# Mutating a nanobody against a Streptomyces transcriptional activator

The surface covered by this nanobody is mostly helical, with a short, polar loop among the helices. It mixes hydrophobic side chains with charged ones, offering both places to pack and partners for hydrogen bonds. It belongs to a transcriptional activator from Streptomyces, of which the sequence below may be a single domain.

Target: MITRIIDVAHTVATHRTPPGPHHNPSAARQAITTGLEADHTAEILYRAWMRLEAACGNRTGLHTAITRLQHINTTLDCSPEPETTQLINQLLKPTPHGETPHP

Starting nanobody: QVQLQESGGGLVQPGGSLRLSCAASGRTFSSDLMSWFRQAPGKEREFVAVATYGNRKRFYADSVQGRFTVSRDDAKNTVYLQMNSLKPEDTAVYYCAIISFPGLGPPEDYWGQGTQVTVSS

The predicted pose of the binder on its target:
Amino acid sequence: MITRIIDVAHTVATHRTPPGPHHNPSAARQAITTGLEADHTAEILYRAWMRLEAACGNRTGLHTAITRLQHINTTLDCSPEPETTQLINQLLKPTPHGETPHP
Amino acid sequence: QVQLQESGGGLVQPGGSLRLSCAASGRTFSSDLMSWFRQAPGKEREFVAVATYGNRKRFYADSVQGRFTVSRDDAKNTVYLQMNSLKPEDTAVYYCAIISFPGLGPPEDYWGQGTQVTVSS
């Protein structure tokens, strides 16, 4: 049942993450929280969390998600999935076109 | 006050078995990772094994895969490490650790004081 819980949490979080007509950051965070309570090692949910916080302009939340996953990977003596590394690099790159996040 | 107490360490011959226990107190740990680490003399502490809540997932270091089994009894807030086919290179102080993830915040780590395991003829 853990895989089903993770898949549902990821689907709800993705659906509620800005931008989009159904965005609701509180619902997305709740879905991520529920999924991670079932499996704190579910890397797909860390990616959903990173995307959410980046979409909301929440730099503190983005760094927390990255740091928490790094702590888990260090603890388990493993590397992040390549998809996760690519996402982190994307979200931490300076934007090339006049786009500046506001607080 | 969170407290972790390891037990079950000792001297054992190569090929032997030991079972370590770690009892946790001070709060409920139902959503946390319960894990084992070890540190041999002159080496850095290394990961051994971890169990998620209800034993839903278990992860092992490559060096112990197939020989060690981690399990948790969530009703007793206790994590166990069954160590079979012990080798001299398993000699270390074994630490119980709980890794807590409050909400969507940073992790909080809790550590026991360790129990010595010595594998020697």

Residues are numbered sequentially along each chain, not by an antibody scheme. All structures and binding changes here were computed, and none was measured in the lab.

In the starting model, the nanobody's CDR3 loop lay against the target's R29, W49, R68, H71 and I72. CDR1 and CDR2 reached the target loop around D39, H40 and T41, while framework residues F37 and F47 met the helix bearing the target's T75 and L76. A script chose the mutations, all in the nanobody, and each variant was built on and compared with the best design so far.

## S31T

The model suggested that S31T left affinity for the target about where it was. S31, in CDR1, made a backbone hydrogen bond to the target's H40, and threonine kept it. A bond made by the main chain can survive a change of side chain, which probably explains why the extra methyl group mattered so little. The mutation was not kept.

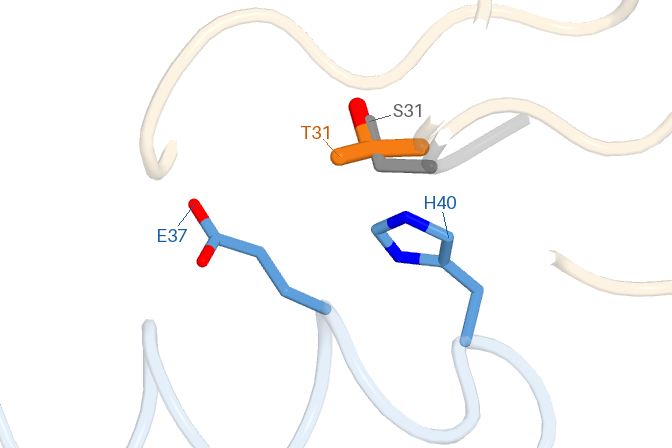
S31T beside the target's E37 and H40, with the old side chain in gray, the new one in orange and target residues in blue. These views use one predicted model apiece and draw its polar contacts as dashes; the description keeps to bonds found in a majority of the models.

## P106L

After P106L, the predicted affinity was higher. The proline, in CDR3, had only grazed the target's T64, whereas leucine packed against both T64 and T67. Threonine carries a methyl group as well as a hydroxyl, so it can offer a small hydrophobic surface to a side chain long enough to reach it. That gain apparently outweighed the loss of packing between the nanobody's F59 and the target's T41. P106L was carried forward.

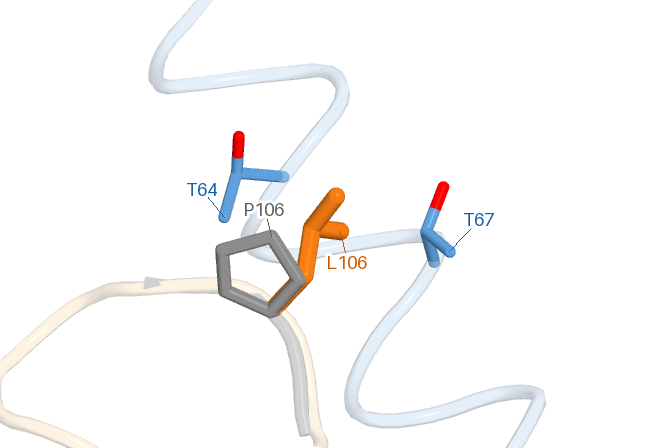
P106L with the target's T64 and T67.

## L33Y + G103L + G105P

The L33Y + G103L + G105P variant was predicted to bind far less tightly than the best design so far. L33, in CDR1, had lightly brushed the target's T41, and both CDR3 glycines had made backbone hydrogen bonds to the target's R68. The variant could not be placed reliably on the target. Proline restricts the backbone and lacks an amide hydrogen, so it may have distorted the loop, but the two other bulky replacements could also have been responsible. All were discarded.

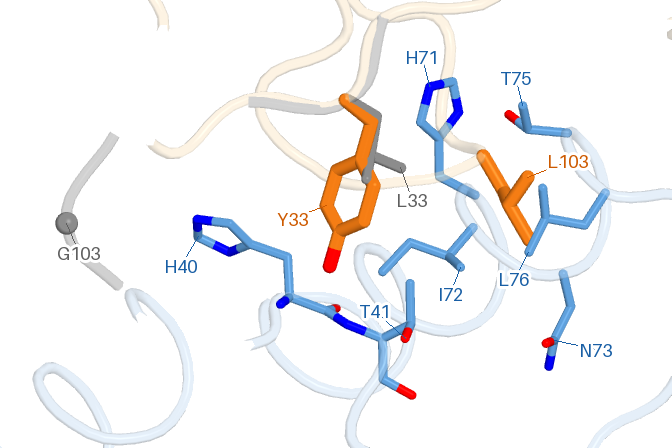
L33Y and G103L, laid onto the earlier design's pose, with target residues including H40, T41, I72 and T75.

## Y53R

It seemed from the model that the Y53R variant bound more strongly than the best design so far. Y53, in CDR2, had no stable contact with the target. Arginine formed a hydrogen bond to the backbone of the target's E37, and the nanobody's L33 now packed against the target's T41. Long, flexible and rich in hydrogen bond donors, arginine is well suited to reaching an exposed backbone carbonyl. Y53R joined P106L.

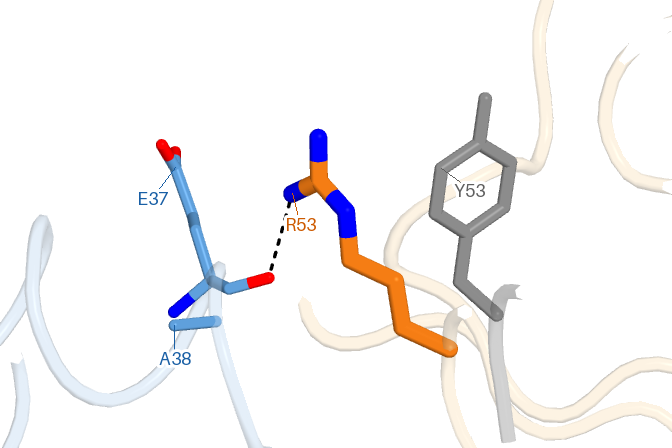
Y53R with the target's E37 and A38.

## R56K + F101Y + P107V

With R56K + F101Y + P107V, the computed affinity fell steeply. R56, in CDR2, had rested on the target's I2. In CDR3, F101 had packed against the target's H40, R68 and I72, and P107 against R68 and H71. No convincing binding arrangement emerged for the variant. Tyrosine's hydroxyl might have been hard to bury, or valine might have changed the loop's shape, but the effects could not be separated. None was kept.

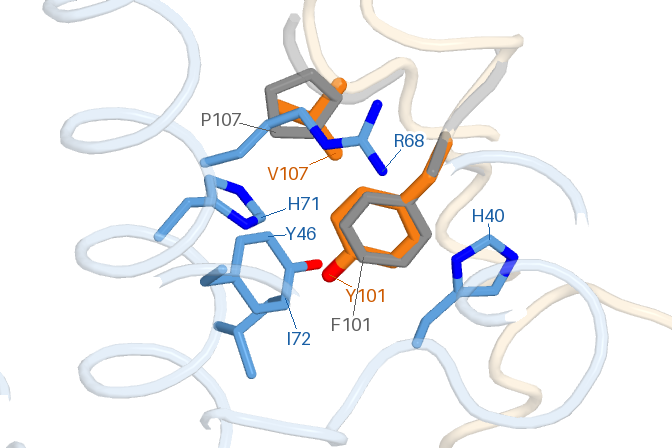
F101Y and P107V with the target's H40, Y46, R68, H71 and I72.

## R56K + K57G + F101L

If tested, R56K + K57G + F101L would be expected to come out far behind the best design so far. K57, in CDR2, had packed against the target's D39, formed a salt bridge with it and hydrogen bonded to the target's T41. Glycine has no side chain to do this work, and leucine lacks the broad, flat face of F101. The model found no dependable pose. This variant shared R56K and the loss of F101 with the previous one, yet neither could be singled out as the cause. It was set aside.

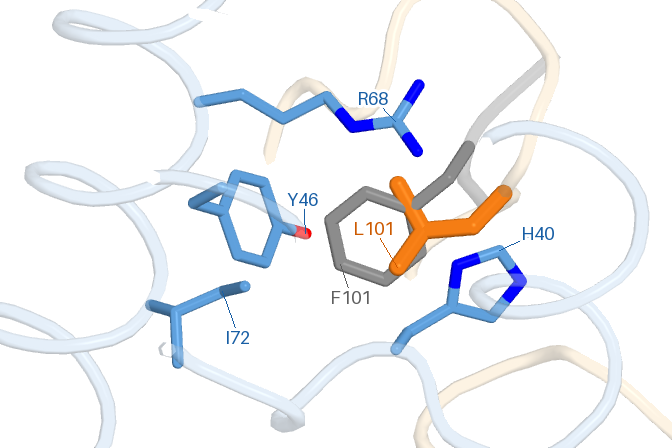
F101L, laid onto the earlier design's pose, with the target's H40, Y46, R68 and I72.

## D32F + G103T + G105A

The model suggested that D32F + G103T + G105A left affinity far lower than before. D32, in CDR1, had made no lasting contact, while the glycines had bonded to the target's R68 through their backbone. The variant's position on the target was too uncertain to read new contacts. Glycine can adopt backbone angles that other residues resist, so replacing both may have reshaped CDR3, although the new phenylalanine could have contributed. The mutations were dropped.

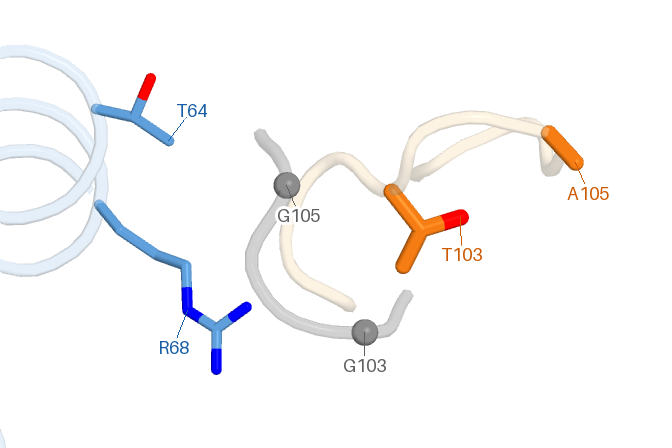
G105A and G103T, laid onto the earlier design's pose, with the target's T64 and R68.

## P107Y

After P107Y, the predicted affinity was much lower. Proline had sat against the target's R68 and H71, and with tyrosine there the model could not settle on a trustworthy complex. This time the loss belonged to a single position. Proline's compact ring both supplies a packing surface and restrains the backbone, and a large aromatic side chain probably replaced neither function. P107 stayed.

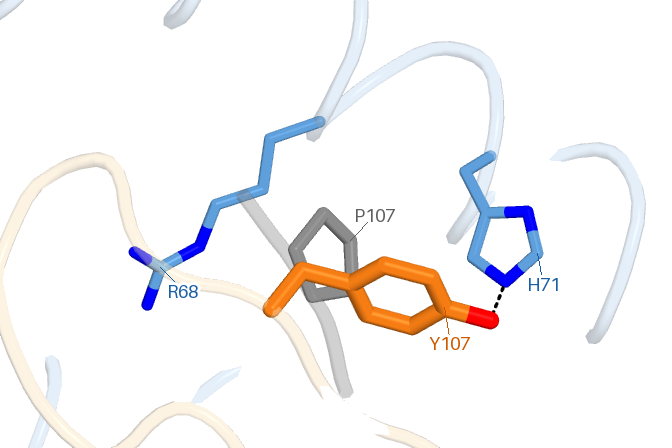
P107Y with the target's R68 and H71.

## R56H

The complex with the R56H variant was predicted to be tighter than that of the best design so far. Histidine packed on the target's I2, just as arginine had, so the contacts did not explain the gain. A compact, mostly uncharged ring may simply be a better neighbor for isoleucine than a long, charged side chain. R56H was carried forward with Y53R and P106L.

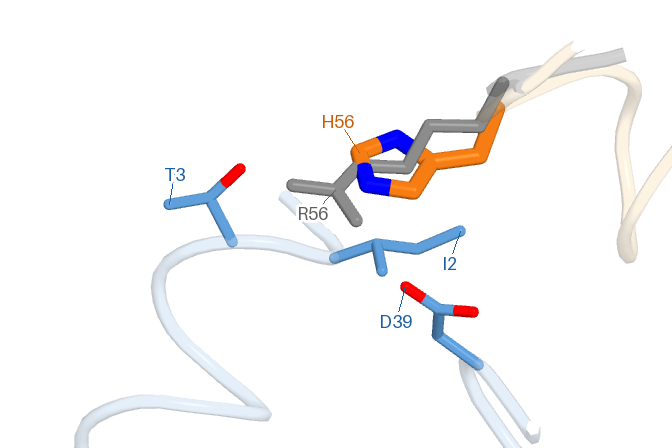
R56H with the target's I2, T3 and D39.

## S100A

The S100A variant appeared in the model to bind far less strongly than the best design so far. Neither serine nor alanine at this CDR3 position held a steady contact with the target, yet the nanobody shifted. Its L33 lost the packing on the target's T41, and its R53 and G105 lost their hydrogen bonds to the target's E37 and R68, respectively. The serine may have supported the loop's shape in this particular sequence. The variant was not kept.

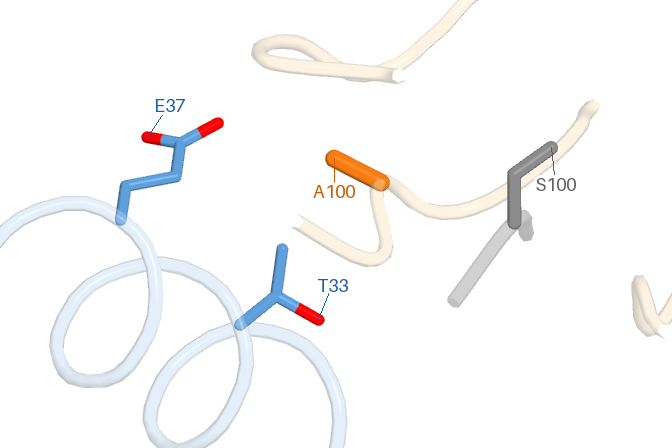
S100A, with the old binder laid onto the new pose, beside the target's T33 and E37.

## K57R

When the nanobody was modified through K57R, its predicted affinity fell. Arginine kept the hydrogen bond to the target's T41 but lost both the packing and the salt bridge with the target's D39. The charge was unchanged, which suggests that geometry mattered: lysine's small amino group seemed to fit where the longer arginine, with its flat tip, did not. K57 was retained.

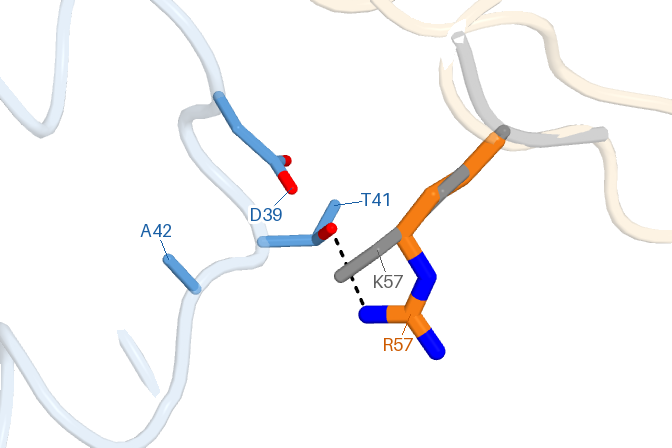
K57R with the target's D39, T41 and A42.

## P107H

In a test, P107H would be expected to fall far behind the best design so far. Histidine packed on the target's H71 and added a hydrogen bond to it, but gave up proline's packing on the target's R68. A new hydrogen bond therefore did not guarantee a gain. Taken with P107Y, the result suggested that this site favored proline's small size or its hold on the backbone. Proline again stayed.

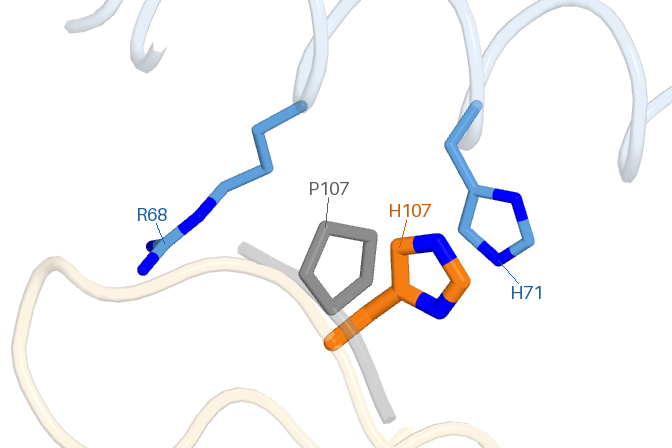
P107H with the target's R68 and H71.

## S31A

The model suggested that S31A left affinity essentially unchanged. By now S31 also packed against the target's E37. Alanine lost that contact but preserved the backbone hydrogen bond to the target's H40. As with threonine, the main chain seemed to do the useful work here. With nothing gained, serine remained.

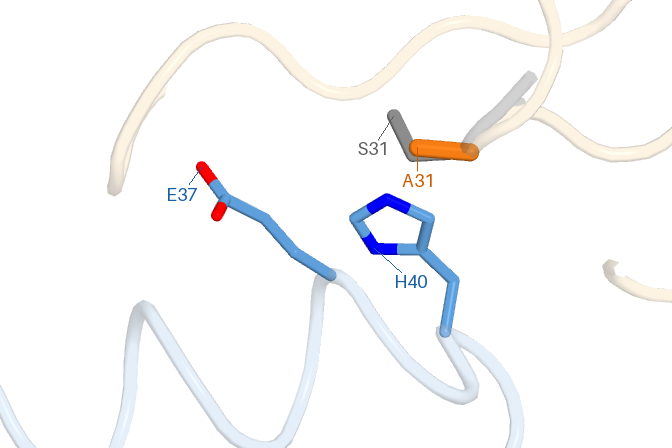
S31A with the target's E37 and H40.

## S100A + P102E + E108Y

After S100A + P102E + E108Y, the predicted affinity was higher. Of these CDR3 residues, only P102 had touched the target, faintly, at R68, and none of the replacements made a steady contact. Direct contacts thus offered no explanation, though a change in the loop's preferred shape was possible. S100A had been strongly unfavorable alone, so its effect evidently depended on the accompanying mutations. Neither P102E nor E108Y was tried alone, and all three were carried forward together.

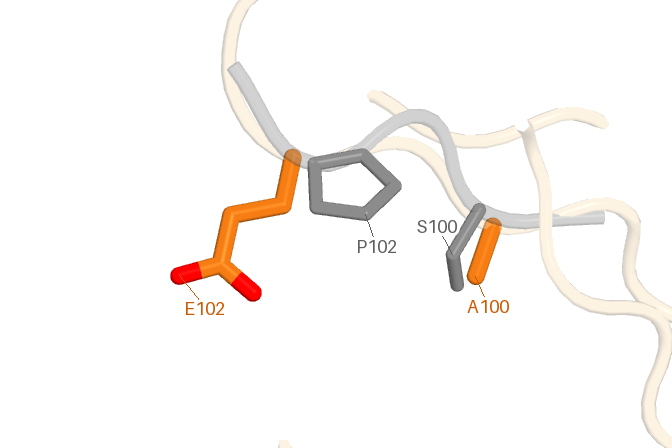
P102E and S100A, with no target residue close enough to be drawn.

## G103S + L104Y + P107E

The G103S + L104Y + P107E variant was predicted to bind much less tightly than the best design so far, and had no well-defined pose. L104, in CDR3, had nestled against the target's R29, T33 and W49, where tyrosine may have been too large. G103 had supplied a backbone bond to the target's R68, and P107 had packed on R68 and H71. Losing that proline might have been enough, given the earlier single mutations, but the blame could not be divided. The set was discarded.

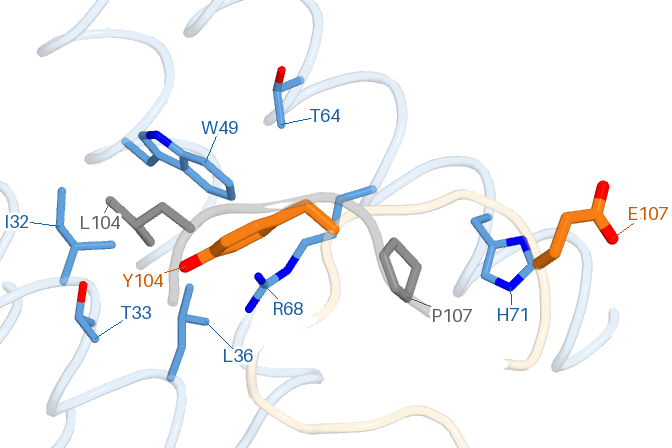
L104Y and P107E, laid onto the earlier design's pose, with target residues including T33, W49, R68 and H71.

## G103N

It seemed from the model that the G103N variant bound about as strongly as the best design so far. Asparagine preserved the backbone hydrogen bond to the target's R68. Glycine was therefore not essential here, although every combination that replaced it had fared badly. Asparagine adopts glycine-like backbone angles more readily than most residues, which may explain the tolerance. The mutation was not kept.

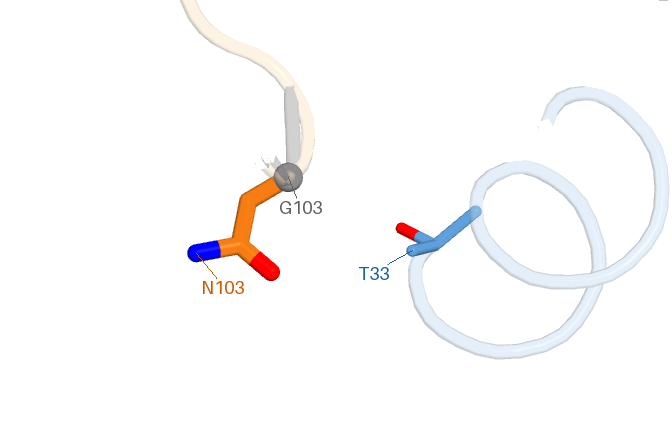
G103N with the target's T33.

## The resulting design

The best design overall carried Y53R + R56H + S100A + P102E + P106L + E108Y. It was predicted to bind far better than the starting nanobody, with a confidently modelled interface.

Final sequence: QVQLQESGGGLVQPGGSLRLSCAASGRTFSSDLMSWFRQAPGKEREFVAVATRGNHKRFYADSVQGRFTVSRDDAKNTVYLQMNSLKPEDTAVYYCAIIAFEGLGLPYDYWGQGTQVTVSS

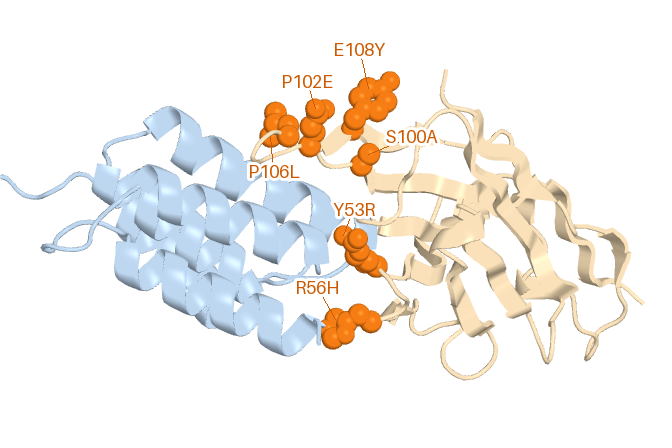
The whole final complex, with the target in pale blue, the nanobody in pale orange and side chains that differ from the start as orange spheres.

## What this target wants from a binder

The predictions favored a CDR3 fitted closely around the target's R68, with backbone hydrogen bonds from positions 103 and 105 and a proline at 107 packed against R68 and H71. Position 103 accepted glycine or asparagine, while leucine at 106 reached the target's T64 and T67. The nanobody's F101 and L104 supplied hydrophobic packing, D109 hydrogen bonded to the target's H71, and F37, F47, V50, F59 and I99 covered the target's T75 and L76. None of these, nor G105, was mutated alone, so their individual importance remained uncertain.

Around the target's loop, the model favored lysine at 57 for D39 and T41, arginine at 53 for the backbone of E37, and histidine at 56 against I2. Position 31 accepted serine, threonine or alanine, each keeping the backbone bond to the target's H40.

The predictions argued against aromatic rings at 107, arginine at 57, and S100A without its accompanying mutations. They also discouraged combinations that replaced several contacting residues at once, since each of those lost its pose. Most predicted gains came where a residue had made little contact, and the residues already fitted against the target's R68 and D39 were generally better left in place.